# Side-chain preferences of an antibody against a DUF3859 protein

The surface covered by the antibody spans several strands, the neighbouring loops and a little helix, and mixes acidic side chains with prolines, tyrosines and small polar residues. It belongs to a DUF3859 domain-containing protein from Xanthomonadales, and the binder is an Fv fragment. All structures and outcomes here come from computational prediction, and none has been tested experimentally.

Target sequence: MSSIPLAAIKWHDLPASDIRIAETGISLVIAPYNEASCSYEPRVLRITNAQTISFNMTGTVSAKDLSSMEISTFTYSTAPSGRITGTIGLLPGQAGFWELSFSDAQWELTDA

Starting VH and VL sequences: VH: EVQLLESGGDLIQPGGSLRLSCAASGVPLSKYKMSWVRQAPGKGLEWVSIIRVSGDIYYADSVKGRFTISRDNSKNTLYLQMHSLRAEDTAVYYCARVFNGQLMYVWGKGTTVTVSS VL: DIVMTQSPSFLSASVGDRVTITCRASQGISNFLAWYQQKPGKAPKLLIQAASTLQSGVPSRFSGSGSGTEFTLTISSLQPEDFATYYCQQYIAMPATFGQGTKVEIK

This is the structural model for those sequences.
Amino acid sequence: MSSIPLAAIKWHDLPASDIRIAETGISLVIAPYNEASCSYEPRVLRITNAQTISFNMTGTVSAKDLSSMEISTFTYSTAPSGRITGTIGLLPGQAGFWELSFSDAQWELTDA
Amino acid sequence: EVQLLESGGDLIQPGGSLRLSCAASGVPLSKYKMSWVRQAPGKGLEWVSIIRVSGDIYYADSVKGRFTISRDNSKNTLYLQMHSLRAEDTAVYYCARVFNGQLMYVWGKGTTVTVSS
Amino acid sequence: DIVMTQSPSFLSASVGDRVTITCRASQGISNFLAWYQQKPGKAPKLLIQAASTLQSGVPSRFSGSGSGTEFTLTISSLQPEDFATYYCQQYIAMPATFGQGTKVEIK
Repeated sequence: MSSIPLAAIKWHDLPASDIRIAETGISLVIAPYNEASCSYEPRVLRITNAQTISFNMTGTVSAKDLSSMEISTFTYSTAPSGRITGTIGLLPGQAGFWELSFSDAQWELTDA
Repeated sequence: EVQLLESGGDLIQPGGSLRLSCAASGVPLSKYKMSWVRQAPGKGLEWVSIIRVSGDIYYADSVKGRFTISRDNSKNTLYLQMHSLRAEDTAVYYCARVFNGQLMYVWGKGTTVTVSS
Repeated sequence: DIVMTQSPSFLSASVGDRVTITCRASQGISNFLAWYQQKPGKAPKLLIQAASTLQSGVPSRFSGSGSGTEFTLTISSLQPEDFATYYCQQYIAMPATFGQGTKVEIK
């Protein structure tokens, strides 16, 4: 098993779904676009052992929007340890905006 | 609510040029992926082009080198510049707000291009 | 390109009938499948995204199912306003591709 580097991904405009938050961490399915295959390729992003996790939501999101979101941005910084601190911006189809933030976390990006 | 209105369709001879416009209201187009999709008379739907928020642009093979998608954020308008038009380009052209890959989430009303000698 | 094949291309049914339209992809598309309704002289309208997620304002008699390569749109009790052409579309790969359409006529 090998993790895909975060820097290899063009994060804007990606499909995102299956957002889960549990004691083991945060996971979501993202679908990066692969220029060589001309297709979106589902991957699982896992953020674990974060020092902090926060959610910030603007507007109303329907239950149906939760199954189908789009990444607006992903900004992050990488510590010398390889741990990351960052924010994922998420757009529902109709309206609203979510920010998912975490600090000093481990991460993994693998095939779905 | 996003509303999209296309214009610029016309009757034109083969080899001619046209520019289609898609005026948006309700949201800034600069924040969304936008696409052109066409439908020949009595036929199905064919994707033509997409412009992403990043500025990345893609075309269907059938129109590469002849069509150019662009947008003018100050006018909140999407364009499709068409050159070297052929009979097979005859269609209703729709603009669409794209979501989640290439999902055509909101459609305009369409504008008709007829290429005929 | 991913080829989308709908069946049937045409059907005639009575008000109240259960209608089923199928869509097959030439390769796996996960659940990246949309259904559109297009009435004569009008633009297409999104009915279902993600194979089964019904858009806001779409009547509950519409439903979608499937994943991978086989998908179904069902209208549980056909109404006069459902007379239209229905298209499936995959949106996992570029170019986006559509099925050839299924025209539903009411007897």

Numbering is sequential along each chain and follows no antibody scheme. Binder residues carry the label VH or VL, and unlabelled residues belong to the target. Each candidate is made from, and compared with, the best design so far, called the working design.

## 1. VH R52D, F99S and G101S

VH R52 hydrogen-bonds to Y40, VH F99 lies across S68, M69, E70, P92 and G93, and VH G101 grazes P15, Y40 and E70. With all three replaced, predicted affinity is lower, and the starting design stays. No reliable binding pose emerges. Losing a broad aromatic contact or adding an acid near acidic target residues could each be responsible.

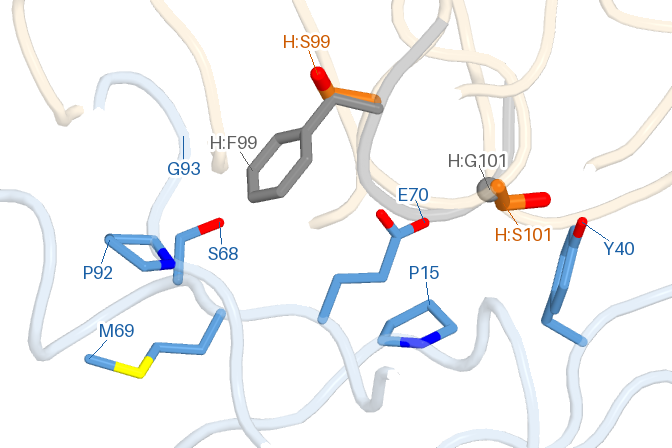
VH F99S and G101S, laid onto the earlier design's pose near P15, E70 and P92, with old side chains in gray, new ones in orange and target residues in blue. Here and below, any dashes link polar atoms that lie close in one sampled model; the description keeps to bonds found in a majority of the models.

## 2. VH Q102F

VH Q102, in CDR-H3, only brushes Y40. The mutation is predicted to be beneficial and enters the working design. The phenylalanine rests against both Y33 and Y40, and VL F32 gains P42, although VH Y58 and VL M94 lose Y33 and VH V53 stops leaning on D13. An aromatic ring probably complements the paired tyrosines better than a flexible amide does.

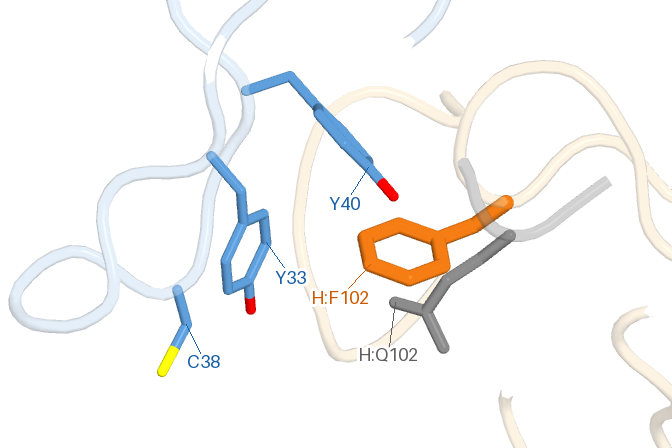
VH Q102F with target Y33, C38 and Y40.

## 3. VH N100F and VL T53V

VH N100 touches P15 and hydrogen-bonds to S68 and, through its backbone, to E70, while VL T53 skims S67. This candidate comes out behind in the prediction and is set aside. VH F100 keeps the backbone bond and covers P15, A16, S17 and S68, and VL V53 meets K64. The added surface may not repay the lost hydrogen bond to S68, but the contacts give no firm explanation.

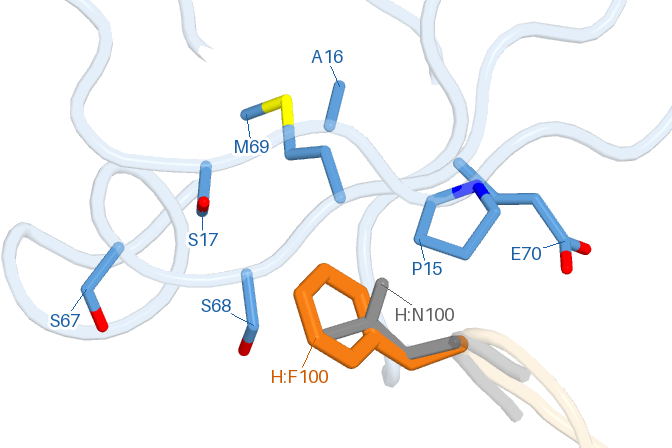
VH N100F with target P15, A16, S17 and S68.

## 4. VH N100F, VL S30F and VL T53V

The previous pair is now joined by a mutation at VL S30, a CDR-L1 residue in faint contact with P42. Predicted affinity is higher, and all three mutations are carried forward. VL F30 settles against P42, VH F100 also reaches M69, and VL V53 makes only light contacts. Because VL S30F is the sole difference from candidate 3, it accounts for the reversal in this background, plausibly because an aromatic face fits well against a proline ring.

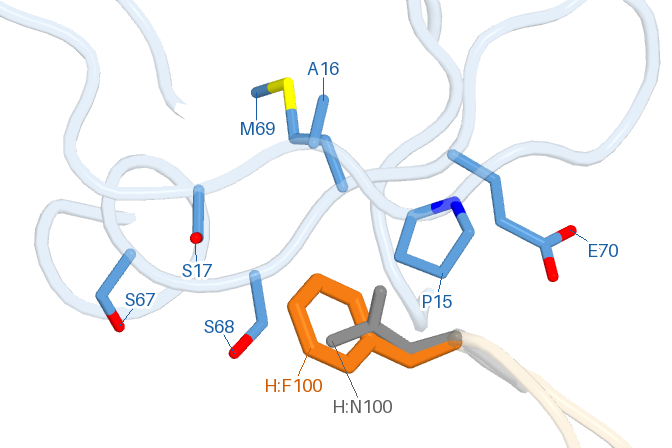
VH N100F with target P15, S17, S68, M69 and E70.

## 5. VH R97L, F100L and Y105L

VH R97 hydrogen-bonds to the backbone of G93, VH Y105 rests on that glycine, and VH F100 covers P15 to S17, S68 and M69. Turning all three into leucine is predicted to be deleterious, so none is kept. VH L97 has no stable partner, VH L100 loses P15 to S17, and VH L105 merely grazes Q94. VH Y32 takes up a bond to G93, but this apparently cannot offset the reduced coverage.

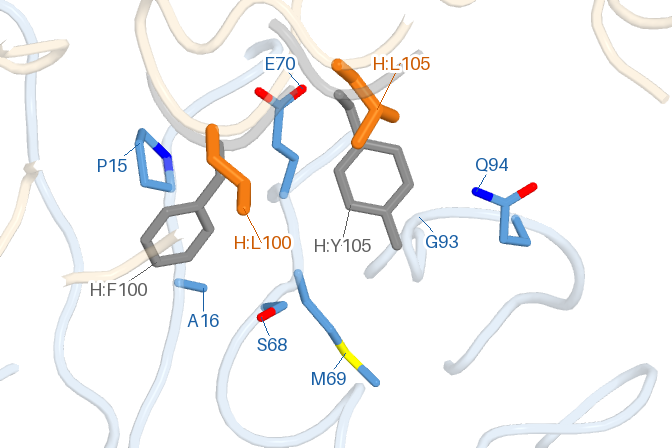
VH F100L and Y105L with target P15, S68, G93 and Q94.

## 6. VH Y58F, F100Y and F102Y

These mutations remove the hydroxyl through which VH Y58 bonds to E35 and add one each to VH F100, over P15 and S68, and VH F102, against Y33 and Y40. The working design stays ahead in the prediction. VH Y100 bonds to S17 and VH Y102 to Y33, while VH F58 loses E35 and VH R52 loses a salt bridge to D13. The new hydrogen bonds may not cover the cost of taking those hydroxyls out of water.

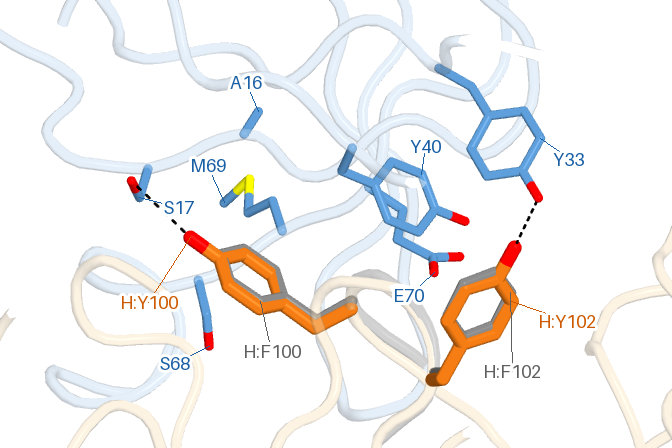
VH F100Y and F102Y with target S17, Y33, Y40 and S68.

## 7. VH F99L, F100Y and F102H

All three CDR-H3 phenylalanines change: VH F99 from the patch around M69 and P92, VH F100 from beside P15, and VH F102 from Y33 and Y40. Predicted affinity is much lower, and the mutations are discarded. The antibody can no longer be placed with confidence. Shrinking one side chain and making two more polar probably erodes the hydrophobic centre of the interface.

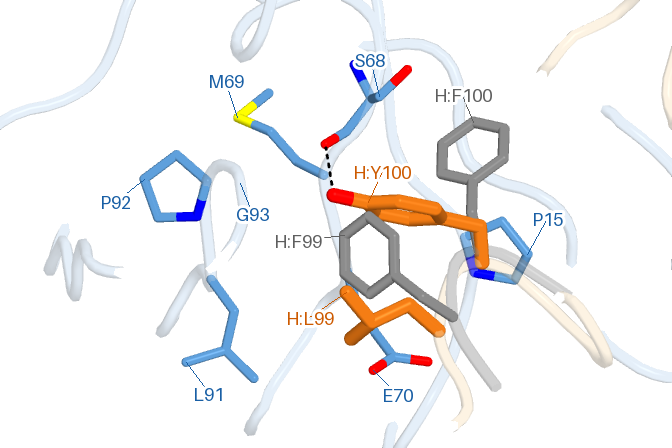
VH F99L and F100Y with target P15, M69, E70 and P92.

## 8. VH R52A and VL F32L

In the working design, VH R52 forms a salt bridge with D13 and VL F32 contacts P15 and P42. The candidate falls far behind in the prediction and is dropped. It yields no dependable complex to inspect. Both chains give up side-chain bulk at the interface, and either loss could matter.

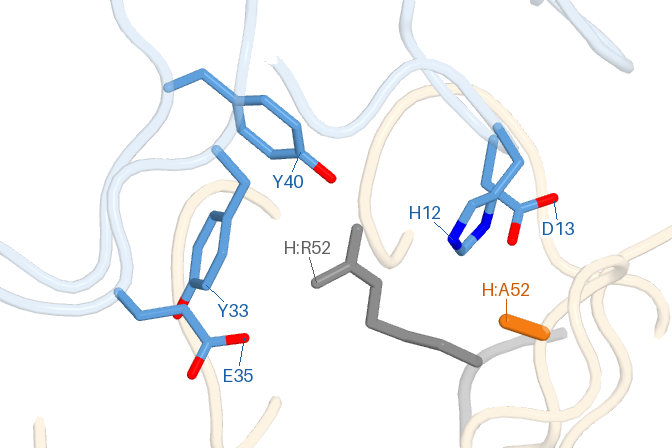
VH R52A with target D13, Y33, E35 and Y40.

## 9. VL Y91A and M94A

Within CDR-L3, VL Y91 hardly reaches Y40, and VL M94 makes a backbone-to-backbone hydrogen bond with C38. The double mutation is predicted to be beneficial and joins the working design. The C38 bond survives and VL F32 gains Y40, though VH F100 loses A16 and M69. Neither large side chain was doing much at the interface, and trimming them may let neighbouring residues settle more closely.

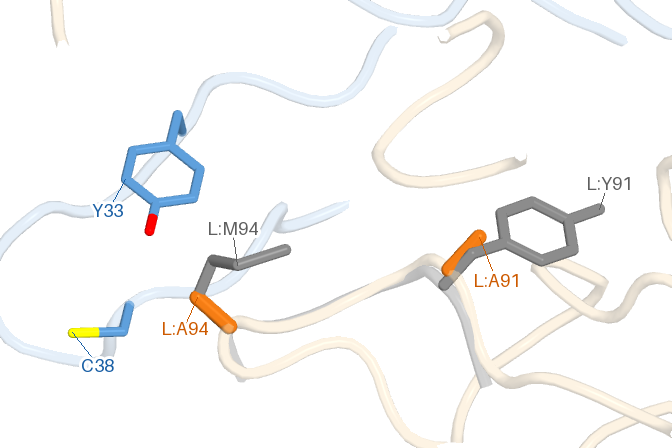
VL Y91A and M94A with target Y33 and C38.

## 10. VH Y58L and VL A50V

VH Y58 hydrogen-bonds to E35, and VL A50, in CDR-L2, sits loosely by S67 and S68. This pair comes out ahead in the prediction and is adopted. VL V50 presses against S68 and VL F30 gains A112, whereas VH L58 only brushes Y33 and C38. Both the E35 bond and the salt bridge from VH R52 to D13 disappear, so neither seems essential. Valine may fill a small gap, although its effect is not isolated.

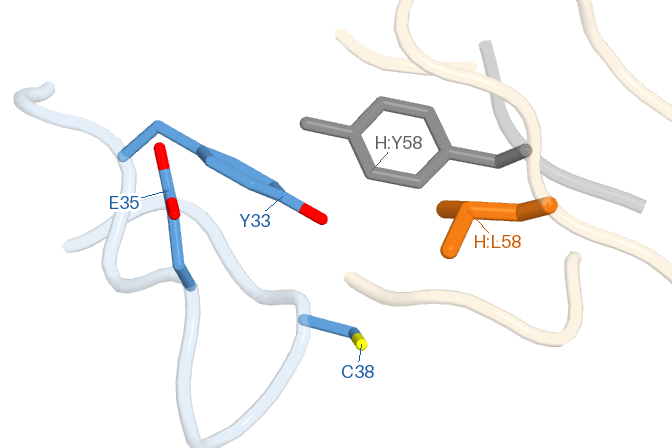
VH Y58L with target Y33, E35 and C38.

## 11. VH F99W and VL A94G

VH F99 spans S68 to E70, P92 and G93, while VL A94 holds the backbone bond to C38. Predicted affinity is lower after these mutations, and neither is retained. The same target residues are contacted as before, leaving the result unexplained. Tryptophan may fit less comfortably, or glycine may make CDR-L3 too flexible.

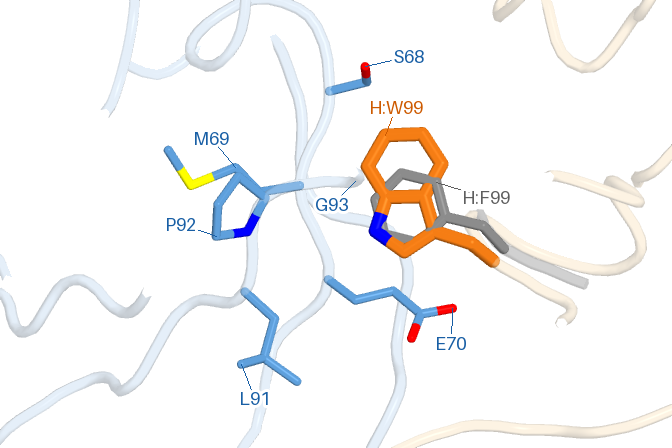
VH F99W with target S68, M69, E70, P92 and G93.

## 12. VH K33Y and VL F32K

VH K33, in CDR-H1, lies against D13 and forms a salt bridge with E70, and VL F32 contacts P15, Y40 and P42. The combination is predicted to be strongly deleterious and is rejected. Its position on the target is uncertain. A charged lysine would poorly suit the rings around VL F32, and the bulky tyrosine may also interfere.

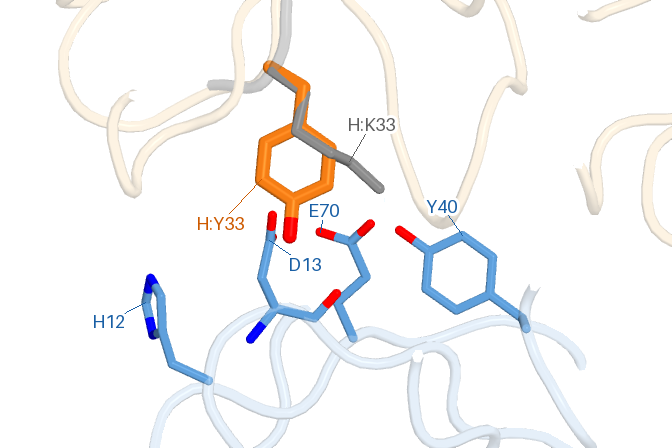
VH K33Y, laid onto the earlier design's pose, with target H12, D13, Y40 and E70.

## 13. VH F99M

Here methionine alone replaces the ring that covers S68 to E70, P92 and G93. The candidate comes out behind in the prediction, and phenylalanine stays. VH M99 keeps only E70 and VL F30 loses A112, while new polar contacts form with D13 and K10. This single mutation suggests that the patch needs a broad, flat side chain and that hydrophobicity alone is insufficient.

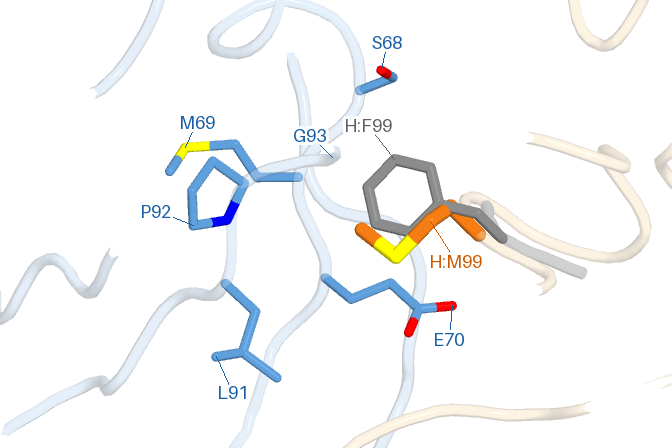
VH F99M with target S68, M69, E70, P92 and G93.

## 14. VH R97K, VL V50L and VL I92T

VH R97 bonds to the G93 backbone, VL V50 touches S68, and VL I92 contacts Y40 through both side chain and backbone. Predicted affinity drops sharply, so the working design is unchanged. The bonds to G93 and Y40 persist, but VL T92 no longer nestles against the tyrosine, VL L50 only skims S68, and VL F30 loses A112. Weaker light-chain packing is a likely cause, despite new contacts from VH Y32 to L91 and P92.

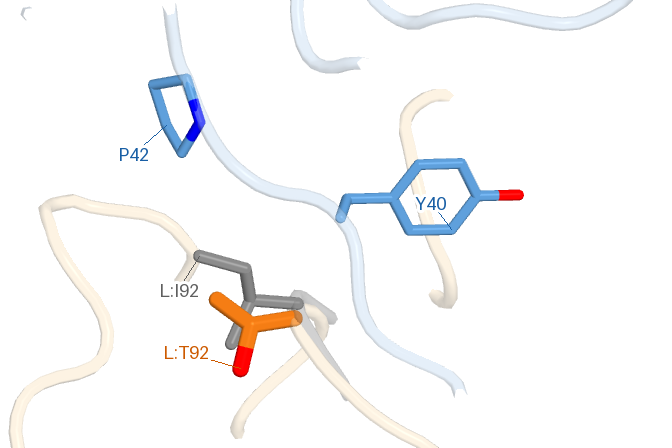
VL I92T with target Y40 and P42.

## 15. VH K33D and Y105L

The mutations reverse the charge of VH K33, which contacts D13 and E70, and shorten VH Y105, which rests on G93. Together they are predicted to be neutral and are not carried forward. VH D33 loses the salt bridge and sits near the like-charged D13, while VH L105 keeps G93. New hydrogen bonds from VH R52 to Y40 and VL L54 to K64 may compensate, and the salt bridge appears less important than its chemistry would suggest.

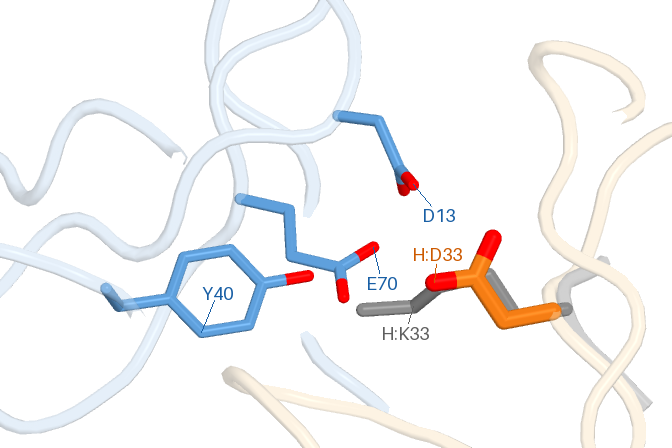
VH K33D with target D13, Y40 and E70.

## 16. VH R52Y and VL S56I

VH R52 now leans on Y33, and VL S56 is in marginal contact with Q94. Replacing both gives lower predicted affinity, and the candidate is set aside. VH Y52 touches D13 and bonds to Y40, VL I56 and VH Y105 engage Q94, and VL F30 loses A112. With so much gained, the contacts do not readily explain the outcome, although removing a positive charge near D13 and E35 may contribute.

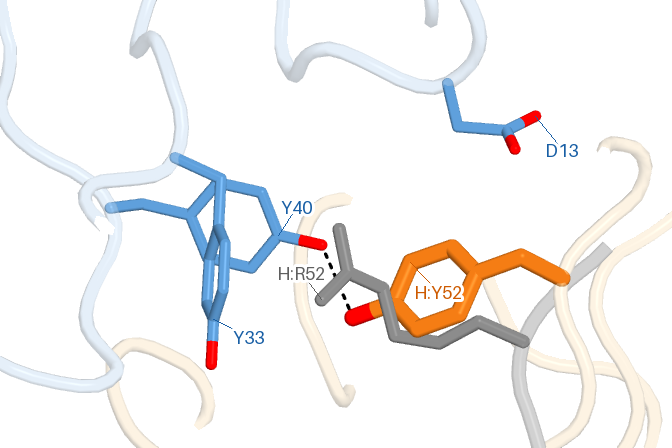
VH R52Y with target D13, Y33 and Y40.

## 17. VH R52Y and F99N

VH R52, beside Y33, again becomes tyrosine, this time as VH F99 over M69 and P92 becomes asparagine. The candidate finishes far behind in the prediction and is not kept. VH Y52 behaves as before, VH N99 retains only E70, VH F102 loses Y33, and VL F30 loses A112. The larger decline than in candidate 16 plausibly reflects the missing ring, though VL S56I also distinguishes the two.

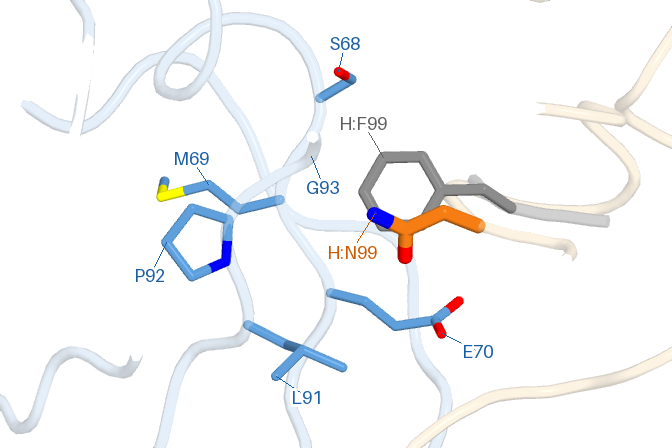
VH F99N with target S68, M69, E70, P92 and G93.

## The final design and what the target favors

Candidate 10 is the best design overall, with a confidently modelled interface and much higher predicted affinity than the start. It carries VH Y58L, N100F and Q102F, together with VL S30F, A50V, T53V, Y91A and M94A.

Final VH and VL sequences: VH: EVQLLESGGDLIQPGGSLRLSCAASGVPLSKYKMSWVRQAPGKGLEWVSIIRVSGDILYADSVKGRFTISRDNSKNTLYLQMHSLRAEDTAVYYCARVFFGFLMYVWGKGTTVTVSS VL: DIVMTQSPSFLSASVGDRVTITCRASQGIFNFLAWYQQKPGKAPKLLIQVASVLQSGVPSRFSGSGSGTEFTLTISSLQPEDFATYYCQQAIAAPATFGQGTKVEIK

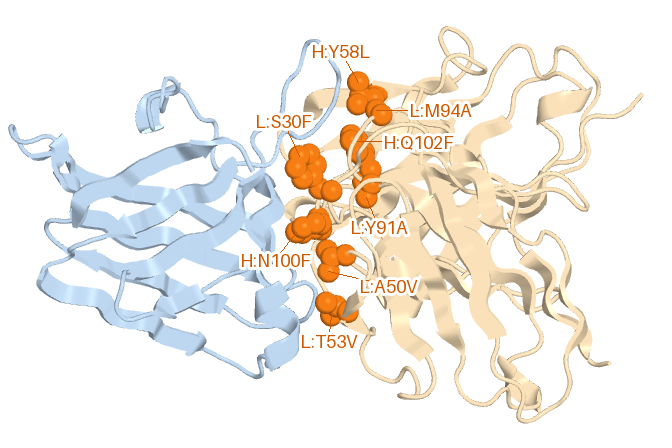
The whole final complex, with the target in pale blue, the binder in pale orange and side chains that differ from the start as orange spheres.

The predictions favor aromatic rings laid over the target's prolines and tyrosines. The clearest cases are VH F99 on the patch around M69 and P92, VH F102 against Y33 and Y40, and VL F30 on P42. VL F32 and VH F100 extend this cover to P15, although VH F100 never shows a benefit on its own.

Around these rings, evidence from combined mutations favors compact nonpolar side chains: VL V50 at S68, VL I92 at Y40, and alanines at VL 91 and 94. The backbone hydrogen bonds from CDR-L3 to C38 and Y40, and from VH 100 to E70, persist in the final design. Arginine at VH 52 and 97 is the safer choice, whereas the bond to E35 and the salt bridges appear dispensable.

The predictions argue against replacing VH F99 and, less directly, against shrinking or charging VL F32 or making the CDR-H3 rings more polar. They give little support to adding hydrogen bonds at the expense of close nonpolar fit.